Engineer: The surface this antibody Fv covers is a helix and the loops beside it, on a nuclear receptor domain-containing protein from Sauria.

The target sequence is: EESGEKTCAVCGDRASGYHFHVMTCEGCKGFFRRTVLKGIQFTCPFTQSCPVTKAKRRQCQACRYKKCLAVGMRKDS

The starting antibody is: VH: QVQLVQSGAEVKKPGASVKVSCKASGYLSDRYFINWMRQAPGQGLEWMGWILGDGRLITYADKFQGRVTFTLDTSISTAYMELSRLRSDDTAVYYCAREIVKYEALDYWGQGTLVTVSS VL: DVVMTQSPLSLPVTLGQPASISCRSSQSVLNYEGYTLLHWYLQKPGQSPQLLIYLVSKRASGVPDRFSGSGSGTDFTLKISRVEAEDVGVYYCMQGLQTPYTFGQGTKLEIK

A model of the two together, with the target as the first chain:
Amino acid sequence: EESGEKTCAVCGDRASGYHFHVMTCEGCKGFFRRTVLKGIQFTCPFTQSCPVTKAKRRQCQACRYKKCLAVGMRKDS
Amino acid sequence: QVQLVQSGAEVKKPGASVKVSCKASGYLSDRYFINWMRQAPGQGLEWMGWILGDGRLITYADKFQGRVTFTLDTSISTAYMELSRLRSDDTAVYYCAREIVKYEALDYWGQGTLVTVSS
Amino acid sequence: DVVMTQSPLSLPVTLGQPASISCRSSQSVLNYEGYTLLHWYLQKPGQSPQLLIYLVSKRASGVPDRFSGSGSGTDFTLKISRVEAEDVGVYYCMQGLQTPYTFGQGTKLEIK
Repeated sequence: EESGEKTCAVCGDRASGYHFHVMTCEGCKGFFRRTVLKGIQFTCPFTQSCPVTKAKRRQCQACRYKKCLAVGMRKDS
Repeated sequence: QVQLVQSGAEVKKPGASVKVSCKASGYLSDRYFINWMRQAPGQGLEWMGWILGDGRLITYADKFQGRVTFTLDTSISTAYMELSRLRSDDTAVYYCAREIVKYEALDYWGQGTLVTVSS
Repeated sequence: DVVMTQSPLSLPVTLGQPASISCRSSQSVLNYEGYTLLHWYLQKPGQSPQLLIYLVSKRASGVPDRFSGSGSGTDFTLKISRVEAEDVGVYYCMQGLQTPYTFGQGTKLEIK
């Protein structure tokens, strides 16, 4: 059992700690940081309902970013 | 309390453009989408698209793709919707509404802006 | 597009009596996280729509408990246990699962 193990609130991967106010993996931490630093605009190629899981998180950047916001990730203002 | 205050009514001729503003009482942010809907006289509600409050996500409904543009001025907490090449069937009340990203529900609506397109 | 179909489209009700409005979606509006993204709005005469019920059954702030929502799959219901004069208006269901977001045709509730 993974007692004490923590999961990424964004994608369900193994979390590394609290990042941007939310328990996340290193992948979602880096993704969120790059996105907010660069001011990148994303477009979903589908209907804005793509699954964000460990296996699928790279398939749609718009939905991944939306999920990051939905779980409470934010840079300090 | 959250308020969305829209610009006043407009009368336009076919072929013109209109730009409707939607000023939020609070700060526009990545926590909220601003959605745009319209309602023709005596008709139901039609979704036109949304823009995230930080500008990073935009979606236009296919029906309006190529004619509608959403922009932000974050310094004054204001979202804009511009609809070009107006036709008489664009006559409607246009609404902005706030969507909390987590629930995809439209929790606060502006008062509406009547746009009348007549020759 | 997800088609939202409401019934009835016109709903005359006697004050103090219950009312029920049906909304059917052309497909499931359940997202991968287990949320059913089905919401209800009320547009009172001369006013903007206002959020009434979200996520099928949750009342928005300030909404009286005589309003309740239920349903699953593709079939959803809004109920008013005792209709009051202030409940007059057009009720819309909406799906928020996928773009374009779509509304039902509206149900006009009137006091008879």

How do the two meet?

Analyst: Every structure and every effect on binding discussed here is computed, not measured. Antibody residues carry H: or L: for the heavy or light chain, target residues have no prefix, and numbering is sequential along each chain. The heavy chain covers Tyr65, Lys66 and Leu69 on the helix, with CDR-H2 also running along the Phe42 loop. The light chain reaches Thr47, Val52 and Lys67.

Engineer: The first variant pairs H:R56L with L:G96A. What does it change?

Analyst: H:Arg56, in CDR-H2, hydrogen-bonds to the backbone of Thr35 and Val36, lies against Tyr65, and sits near the like-charged Lys75. L:Gly96, in CDR-L3, has no lasting contact. The variant ranks far higher and becomes the parent sequence. H:Leu56 rests on Gly39, Gln41 and Tyr65, keeping a main-chain hydrogen bond with Phe42, while L:Ala96 stays off the target. Leucine probably fills this spot without charge repulsion, although the two mutations are not separated.

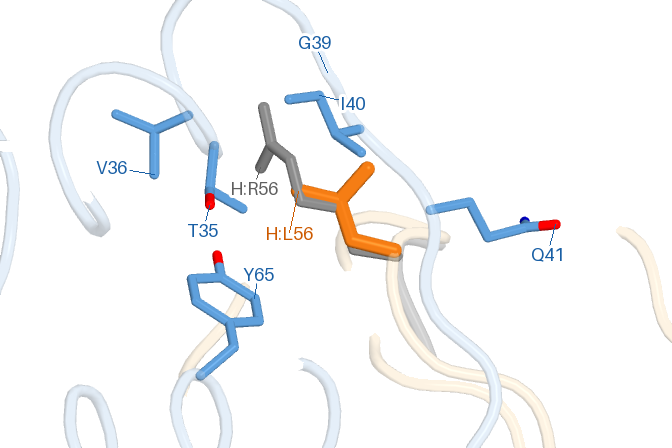
H:R56L near Thr35, Val36, Gly39 and Tyr65, with the old side chain gray, the new one orange and target residues blue. These views use one predicted model apiece and draw its polar contacts as dashes; the text follows the consensus of the predictions, so the two can differ.

Engineer: What about H:R31Q, H:L56N and L:Y101D?

Analyst: H:Arg31, in CDR-H1, bonds to the Leu69 backbone and touches Arg74. H:Leu56 has the contacts just described, and L:Tyr101 grazes Lys66. This is a far poorer predicted binder, and no reliable pose emerges. Losing both arginine's reach and leucine's nonpolar surface may be responsible.

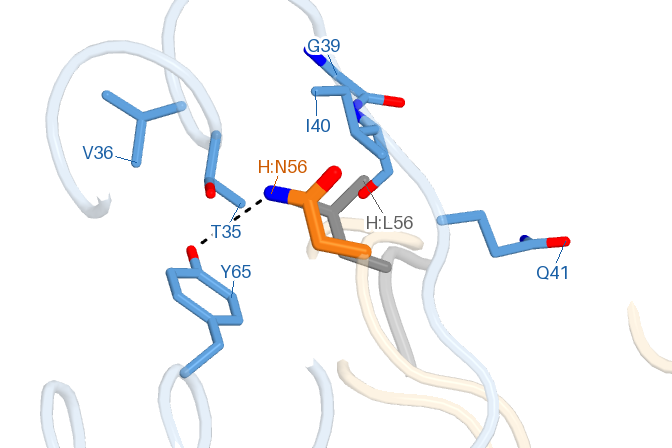
H:L56N beside Gly39, Gln41 and Tyr65.

Engineer: And H:D54L, H:L56W and H:V101Q?

Analyst: H:Asp54 hydrogen-bonds to Tyr65, H:Leu56 lies against that same tyrosine, and H:Val101, in CDR-H3, covers Leu69 and Ala70. The variant ranks far lower, with its placement uncertain. Leucine cannot replace aspartate's hydrogen bond, tryptophan may crowd the loop, and glutamine presumably suits the nonpolar patch less than valine.

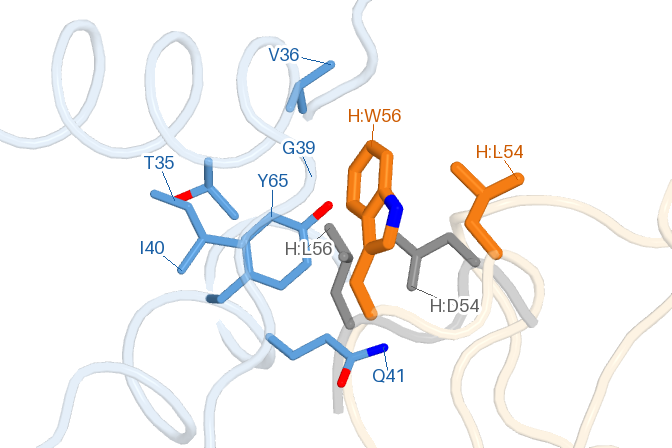
H:L56W and H:D54L with Gly39, Gln41 and Tyr65.

Engineer: How do H:Y32D, L:A96G and L:Y101H fare?

Analyst: Neither H:Tyr32 nor L:Ala96 holds a steady contact, and L:Tyr101 only brushes Lys66. The combination is predicted to boost binding and becomes the parent sequence. None of the new residues engages the target steadily. Elsewhere, L:Leu97 gains contact with Ser49 and H:Arg31 loses a close like-charge approach to Arg74, though H:Asp30 and H:Glu104 give up some packing. The benefit may be indirect, since the contacts do not clearly explain it.

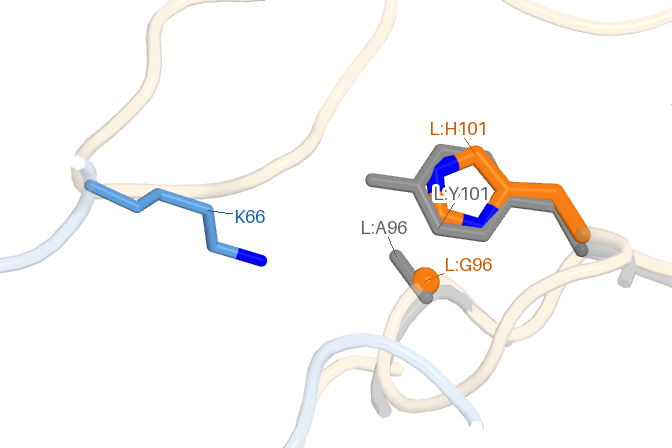
L:Y101H and L:A96G shown with Lys66.

Engineer: Take H:E104D, L:Y32S and L:E33Q. What do those positions touch?

Analyst: H:Glu104, in CDR-H3, forms a salt bridge with Lys66. In CDR-L1, L:Tyr32 lies across Cys50, Pro51 and Val52, bonding to the Val52 backbone, and L:Glu33 bridges to Lys67. This variant ranks higher and is carried forward as the parent sequence. H:Asp104 keeps the Lys66 bridge, L:Gln33 touches Lys67 without a charge pair, and L:Ser32 merely skims that lysine. H:Trp50 gains contact with Lys66 and H:Leu56 with Gln41, while some contacts to Gln48 and Ala70 disappear. The shorter side chains may let the heavy chain settle better.

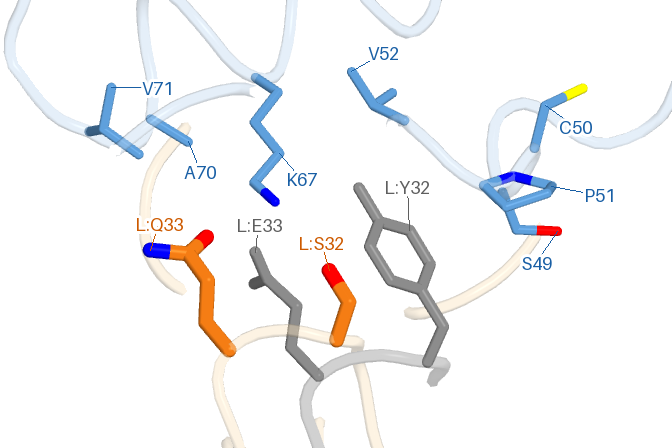
L:Y32S and L:E33Q near Cys50, Pro51, Val52 and Lys67.

Engineer: What happens with H:R31F and H:L56W?

Analyst: H:Arg31 now bonds to the backbones of Leu69 and Met73, and H:Leu56 nestles among Thr35, Gly39, Ile40, Gln41 and Tyr65. The pair is predicted to diminish binding greatly. H:Phe31 still touches Leu69 and Arg74 but cannot make those hydrogen bonds, and H:Trp56 packs against only Gly39 and Tyr65. Either loss could matter, and the larger ring seems a poorer fit for the loop.

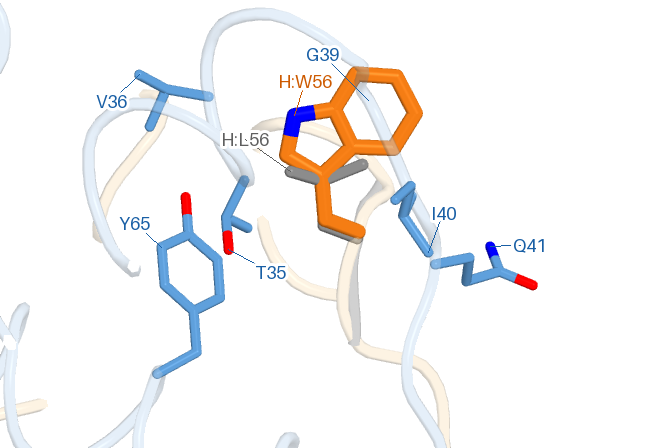
H:L56W among Thr35, Gly39, Ile40 and Tyr65.

Engineer: And H:L56R with H:D104S?

Analyst: These replace the leucine between the loop and Tyr65, and the aspartate paired with Lys66. The variant ranks lower. H:Arg56 bonds to the backbones of Thr35, Val36 and Lys38 but gives up packing on Gly39 through Gln41, and H:Ser104 hardly reaches Lys66. The added hydrogen bonds apparently fail to repay the lost packing and salt bridge.

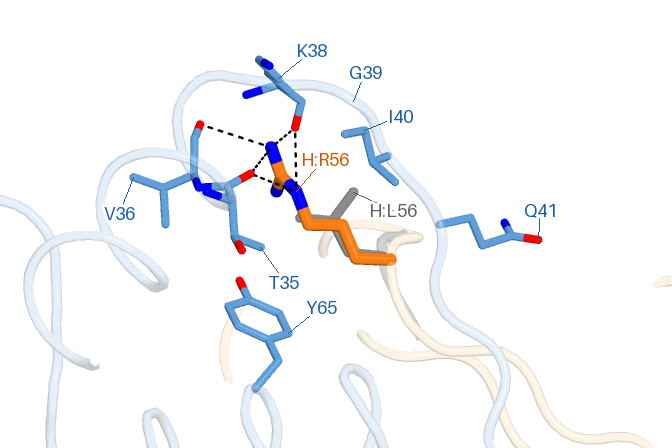
H:L56R with Thr35, Val36, Lys38 and Tyr65.

Engineer: H:L52I, H:L56F and H:L57Y all fall in CDR-H2. What is the result?

Analyst: H:Leu52 covers Tyr65 and Leu69, H:Leu56 spans the loop and Tyr65, and H:Leu57 sits against Phe42, Ala62, Tyr65 and Lys66. The result is a much poorer predicted binder, without a dependable pose. These leucines surround Tyr65, so there may be little room for rings or altered branching.

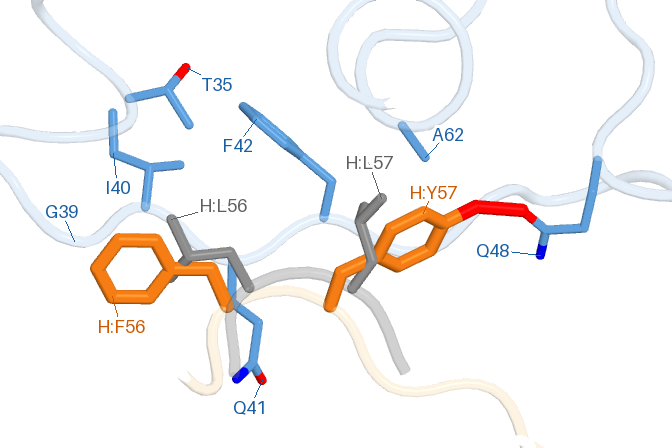
H:L56F and H:L57Y near Gly39, Gln41, Phe42 and Ala62.

Engineer: How about H:F33Y with H:L52I?

Analyst: H:Phe33, in CDR-H1, leans on Lys66, next to where H:Leu52 meets Tyr65 and Leu69. This ranks far lower, and its contacts cannot be assigned confidently. Both mutations look conservative, but an added hydroxyl or a branch nearer the backbone could disturb a close fit against the helix.

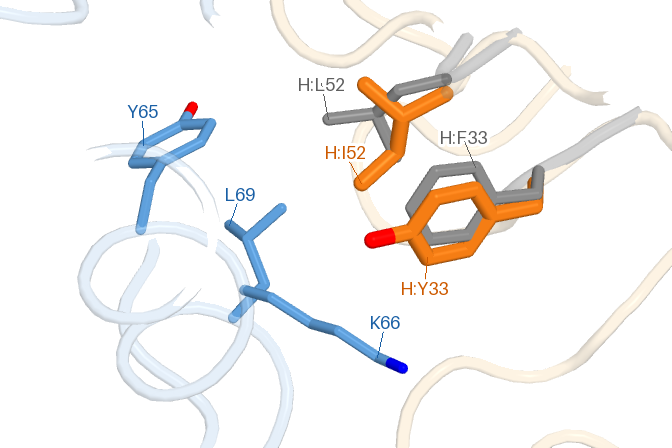
H:L52I and H:F33Y beside Tyr65, Lys66 and Leu69.

Engineer: What do H:I58N and H:K102F do?

Analyst: H:Ile58 lightly touches Gln41, Phe42 and Thr43, and H:Lys102 just reaches Ala70. Together the mutations are predicted to diminish binding sharply, leaving no trustworthy pose. Such faint contacts do not explain the drop, though these residues might support the shapes of their own loops.

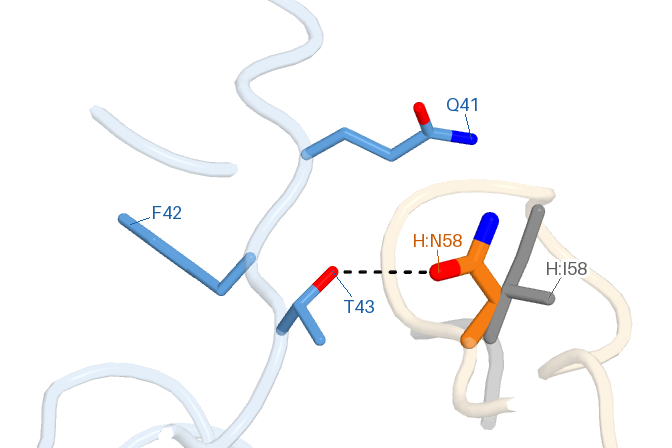
H:I58N alongside Gln41, Phe42 and Thr43.

Engineer: And H:D54I with H:L57V?

Analyst: H:Asp54 supplies a hydrogen bond to Tyr65, and H:Leu57 fills the space between Phe42 and the helix. The variant ranks far below the parent sequence, with no settled placement. Isoleucine's side chain cannot hydrogen-bond, and valine may be too short to span that space.

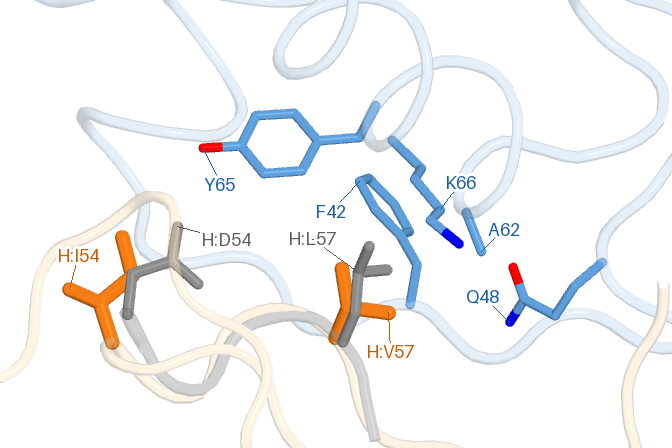
H:L57V and H:D54I with Phe42, Ala62, Tyr65 and Lys66.

Engineer: What follows from H:L56R, H:D104Y and L:Q33D?

Analyst: H:Leu56 lies along the loop, H:Asp104 pairs with Lys66, and L:Gln33 rests on Lys67. This is a far poorer predicted binder. H:Arg56 bonds to the Thr35 and Val36 backbones but loses Gln41, H:Tyr104 scarcely meets Lys66, and L:Asp33 forms a salt bridge with Lys67. That new bridge seems unable to offset the heavy-chain changes.

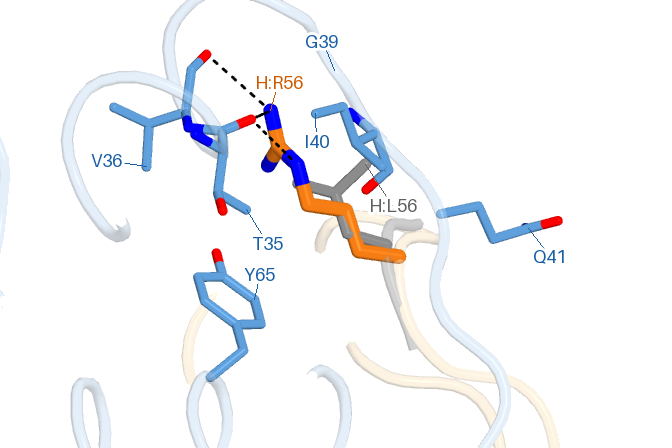
H:L56R near Thr35, Val36, Ile40 and Tyr65.

Engineer: Suppose H:L56R comes with H:I100N and L:G96A.

Analyst: Of the old residues, only H:Leu56 contacts the target steadily, at the loop and Tyr65. The variant ranks lower. H:Arg56 again trades packing, here on Ile40 and Gln41, for backbone hydrogen bonds, and the other two positions remain off the target. This supports a preference for leucine, though indirect effects from the other mutations remain possible.

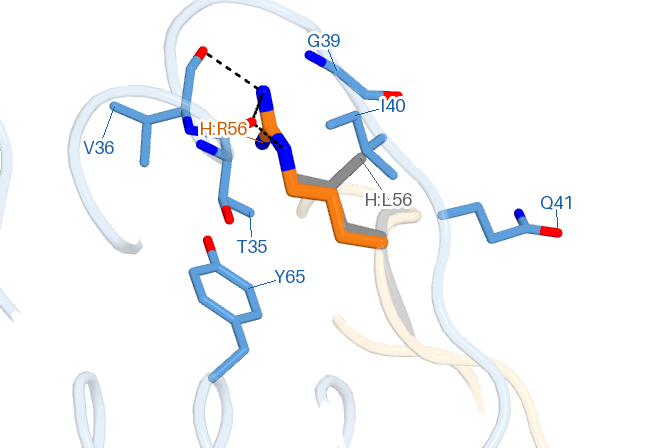
H:L56R shown with Thr35, Val36, Gly39 and Tyr65.

Engineer: Where do H:L57M, H:K102R and L:Q33E land?

Analyst: H:Leu57 touches both Phe42 and the helix, H:Lys102 grazes Ala70, and L:Gln33 meets Lys67. The set is predicted to diminish binding. H:Met57 holds the helix but loses Phe42, H:Arg102 stays marginal, and L:Glu33 restores the Lys67 salt bridge. Packing against Phe42 may be worth more than that charge pair.

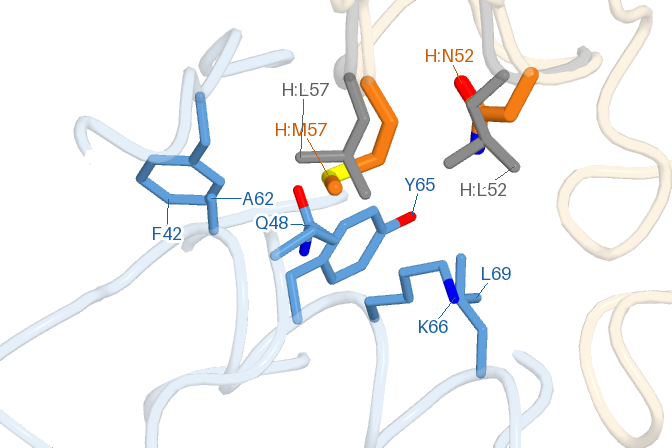
H:L57M beside Phe42, Ala62, Tyr65 and Lys66.

Engineer: And H:L56N with L:T99L?

Analyst: Before that comes the variant with H:L52N, H:L57M and H:D104E.

Engineer: What do those change?

Analyst: H:Leu52 covers Tyr65 and Leu69, H:Leu57 links Phe42 to the helix, and H:Asp104 bridges to Lys66. It ranks far lower. H:Asn52 makes only faint contact, H:Met57 loses Phe42, and H:Glu104 keeps the bridge. H:Arg31 also loses its backbone hydrogen bonds, suggesting that weaker packing unsettles the neighboring loop.

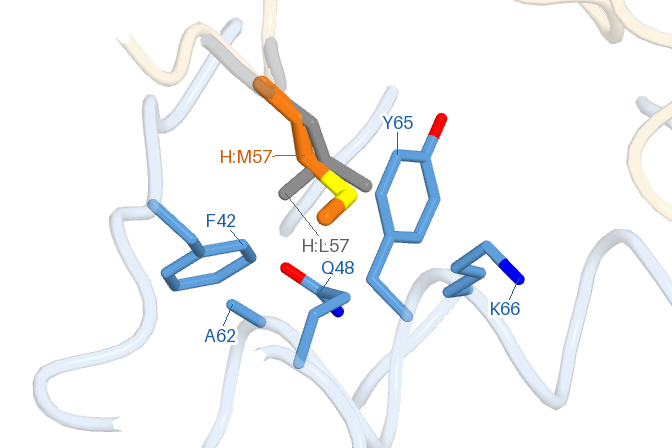
H:L57M with Phe42, Gln48, Ala62 and Tyr65.

Engineer: Then how does H:L56N with L:T99L fare?

Analyst: H:Leu56 packs between the loop and Tyr65, while L:Thr99, in CDR-L3, bonds to the Thr47 backbone through both its main chain and its hydroxyl. This is a poorer predicted binder. H:Asn56 bonds to the Thr35 backbone but loses Gln41, and L:Leu99 swaps the hydroxyl bond for contact with Thr47 and Gln48. Gains elsewhere, including a salt bridge from H:Asp30 to Lys75, apparently do not compensate.

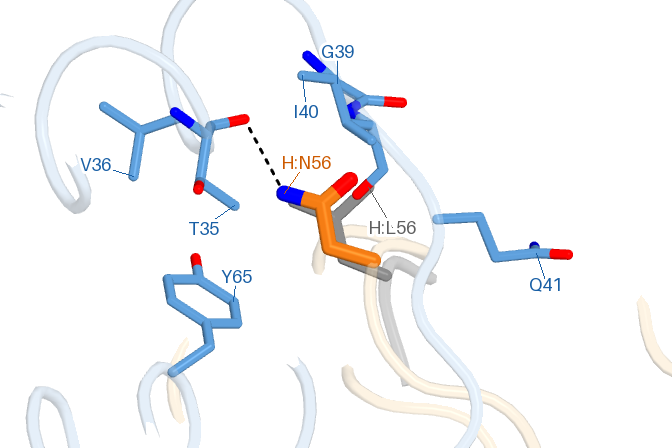
H:L56N among Thr35, Gly39, Ile40 and Tyr65.

Engineer: Which design is best overall?

Analyst: The one carrying H:Y32D, H:R56L, H:E104D, L:Y32S, L:E33Q and L:Y101H. It ranks far higher than the start, and its interface is predicted with confidence.

Its sequence is: VH: QVQLVQSGAEVKKPGASVKVSCKASGYLSDRDFINWMRQAPGQGLEWMGWILGDGLLITYADKFQGRVTFTLDTSISTAYMELSRLRSDDTAVYYCAREIVKYDALDYWGQGTLVTVSS VL: DVVMTQSPLSLPVTLGQPASISCRSSQSVLNSQGYTLLHWYLQKPGQSPQLLIYLVSKRASGVPDRFSGSGSGTDFTLKISRVEAEDVGVYYCMQGLQTPHTFGQGTKLEIK

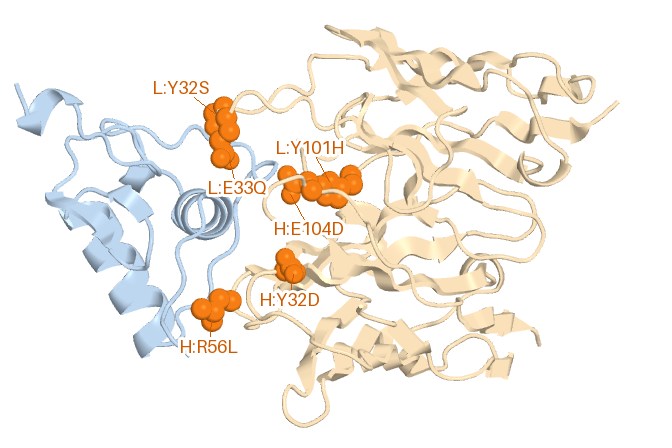
The final complex, with the target pale blue, the antibody pale orange and side chains that differ from the start as orange spheres.

Engineer: So what does this target want from a binder?

Analyst: The predictions favor leucines at H:52, H:56 and H:57, gathered around Tyr65 and reaching Leu69 and the Phe42 loop. Around them, they favor H:Asp54 bonding to Tyr65, H:Arg31 bonding to the Leu69 and Met73 backbones, and a small nonpolar H:Val101. Lys66 is best met by the acidic H:Asp104, with H:Phe33 and H:Trp50 alongside. On the light chain, L:Thr99 holds the Thr47 backbone, while a salt bridge to Lys67 appears dispensable.

Because the mutations come in groups, each preference is an inference. The predictions argue against aromatic, polar or charged replacements for the three leucines, against removing the acids that face Tyr65 and Lys66, and against assuming that isoleucine, valine or methionine can stand in for leucine.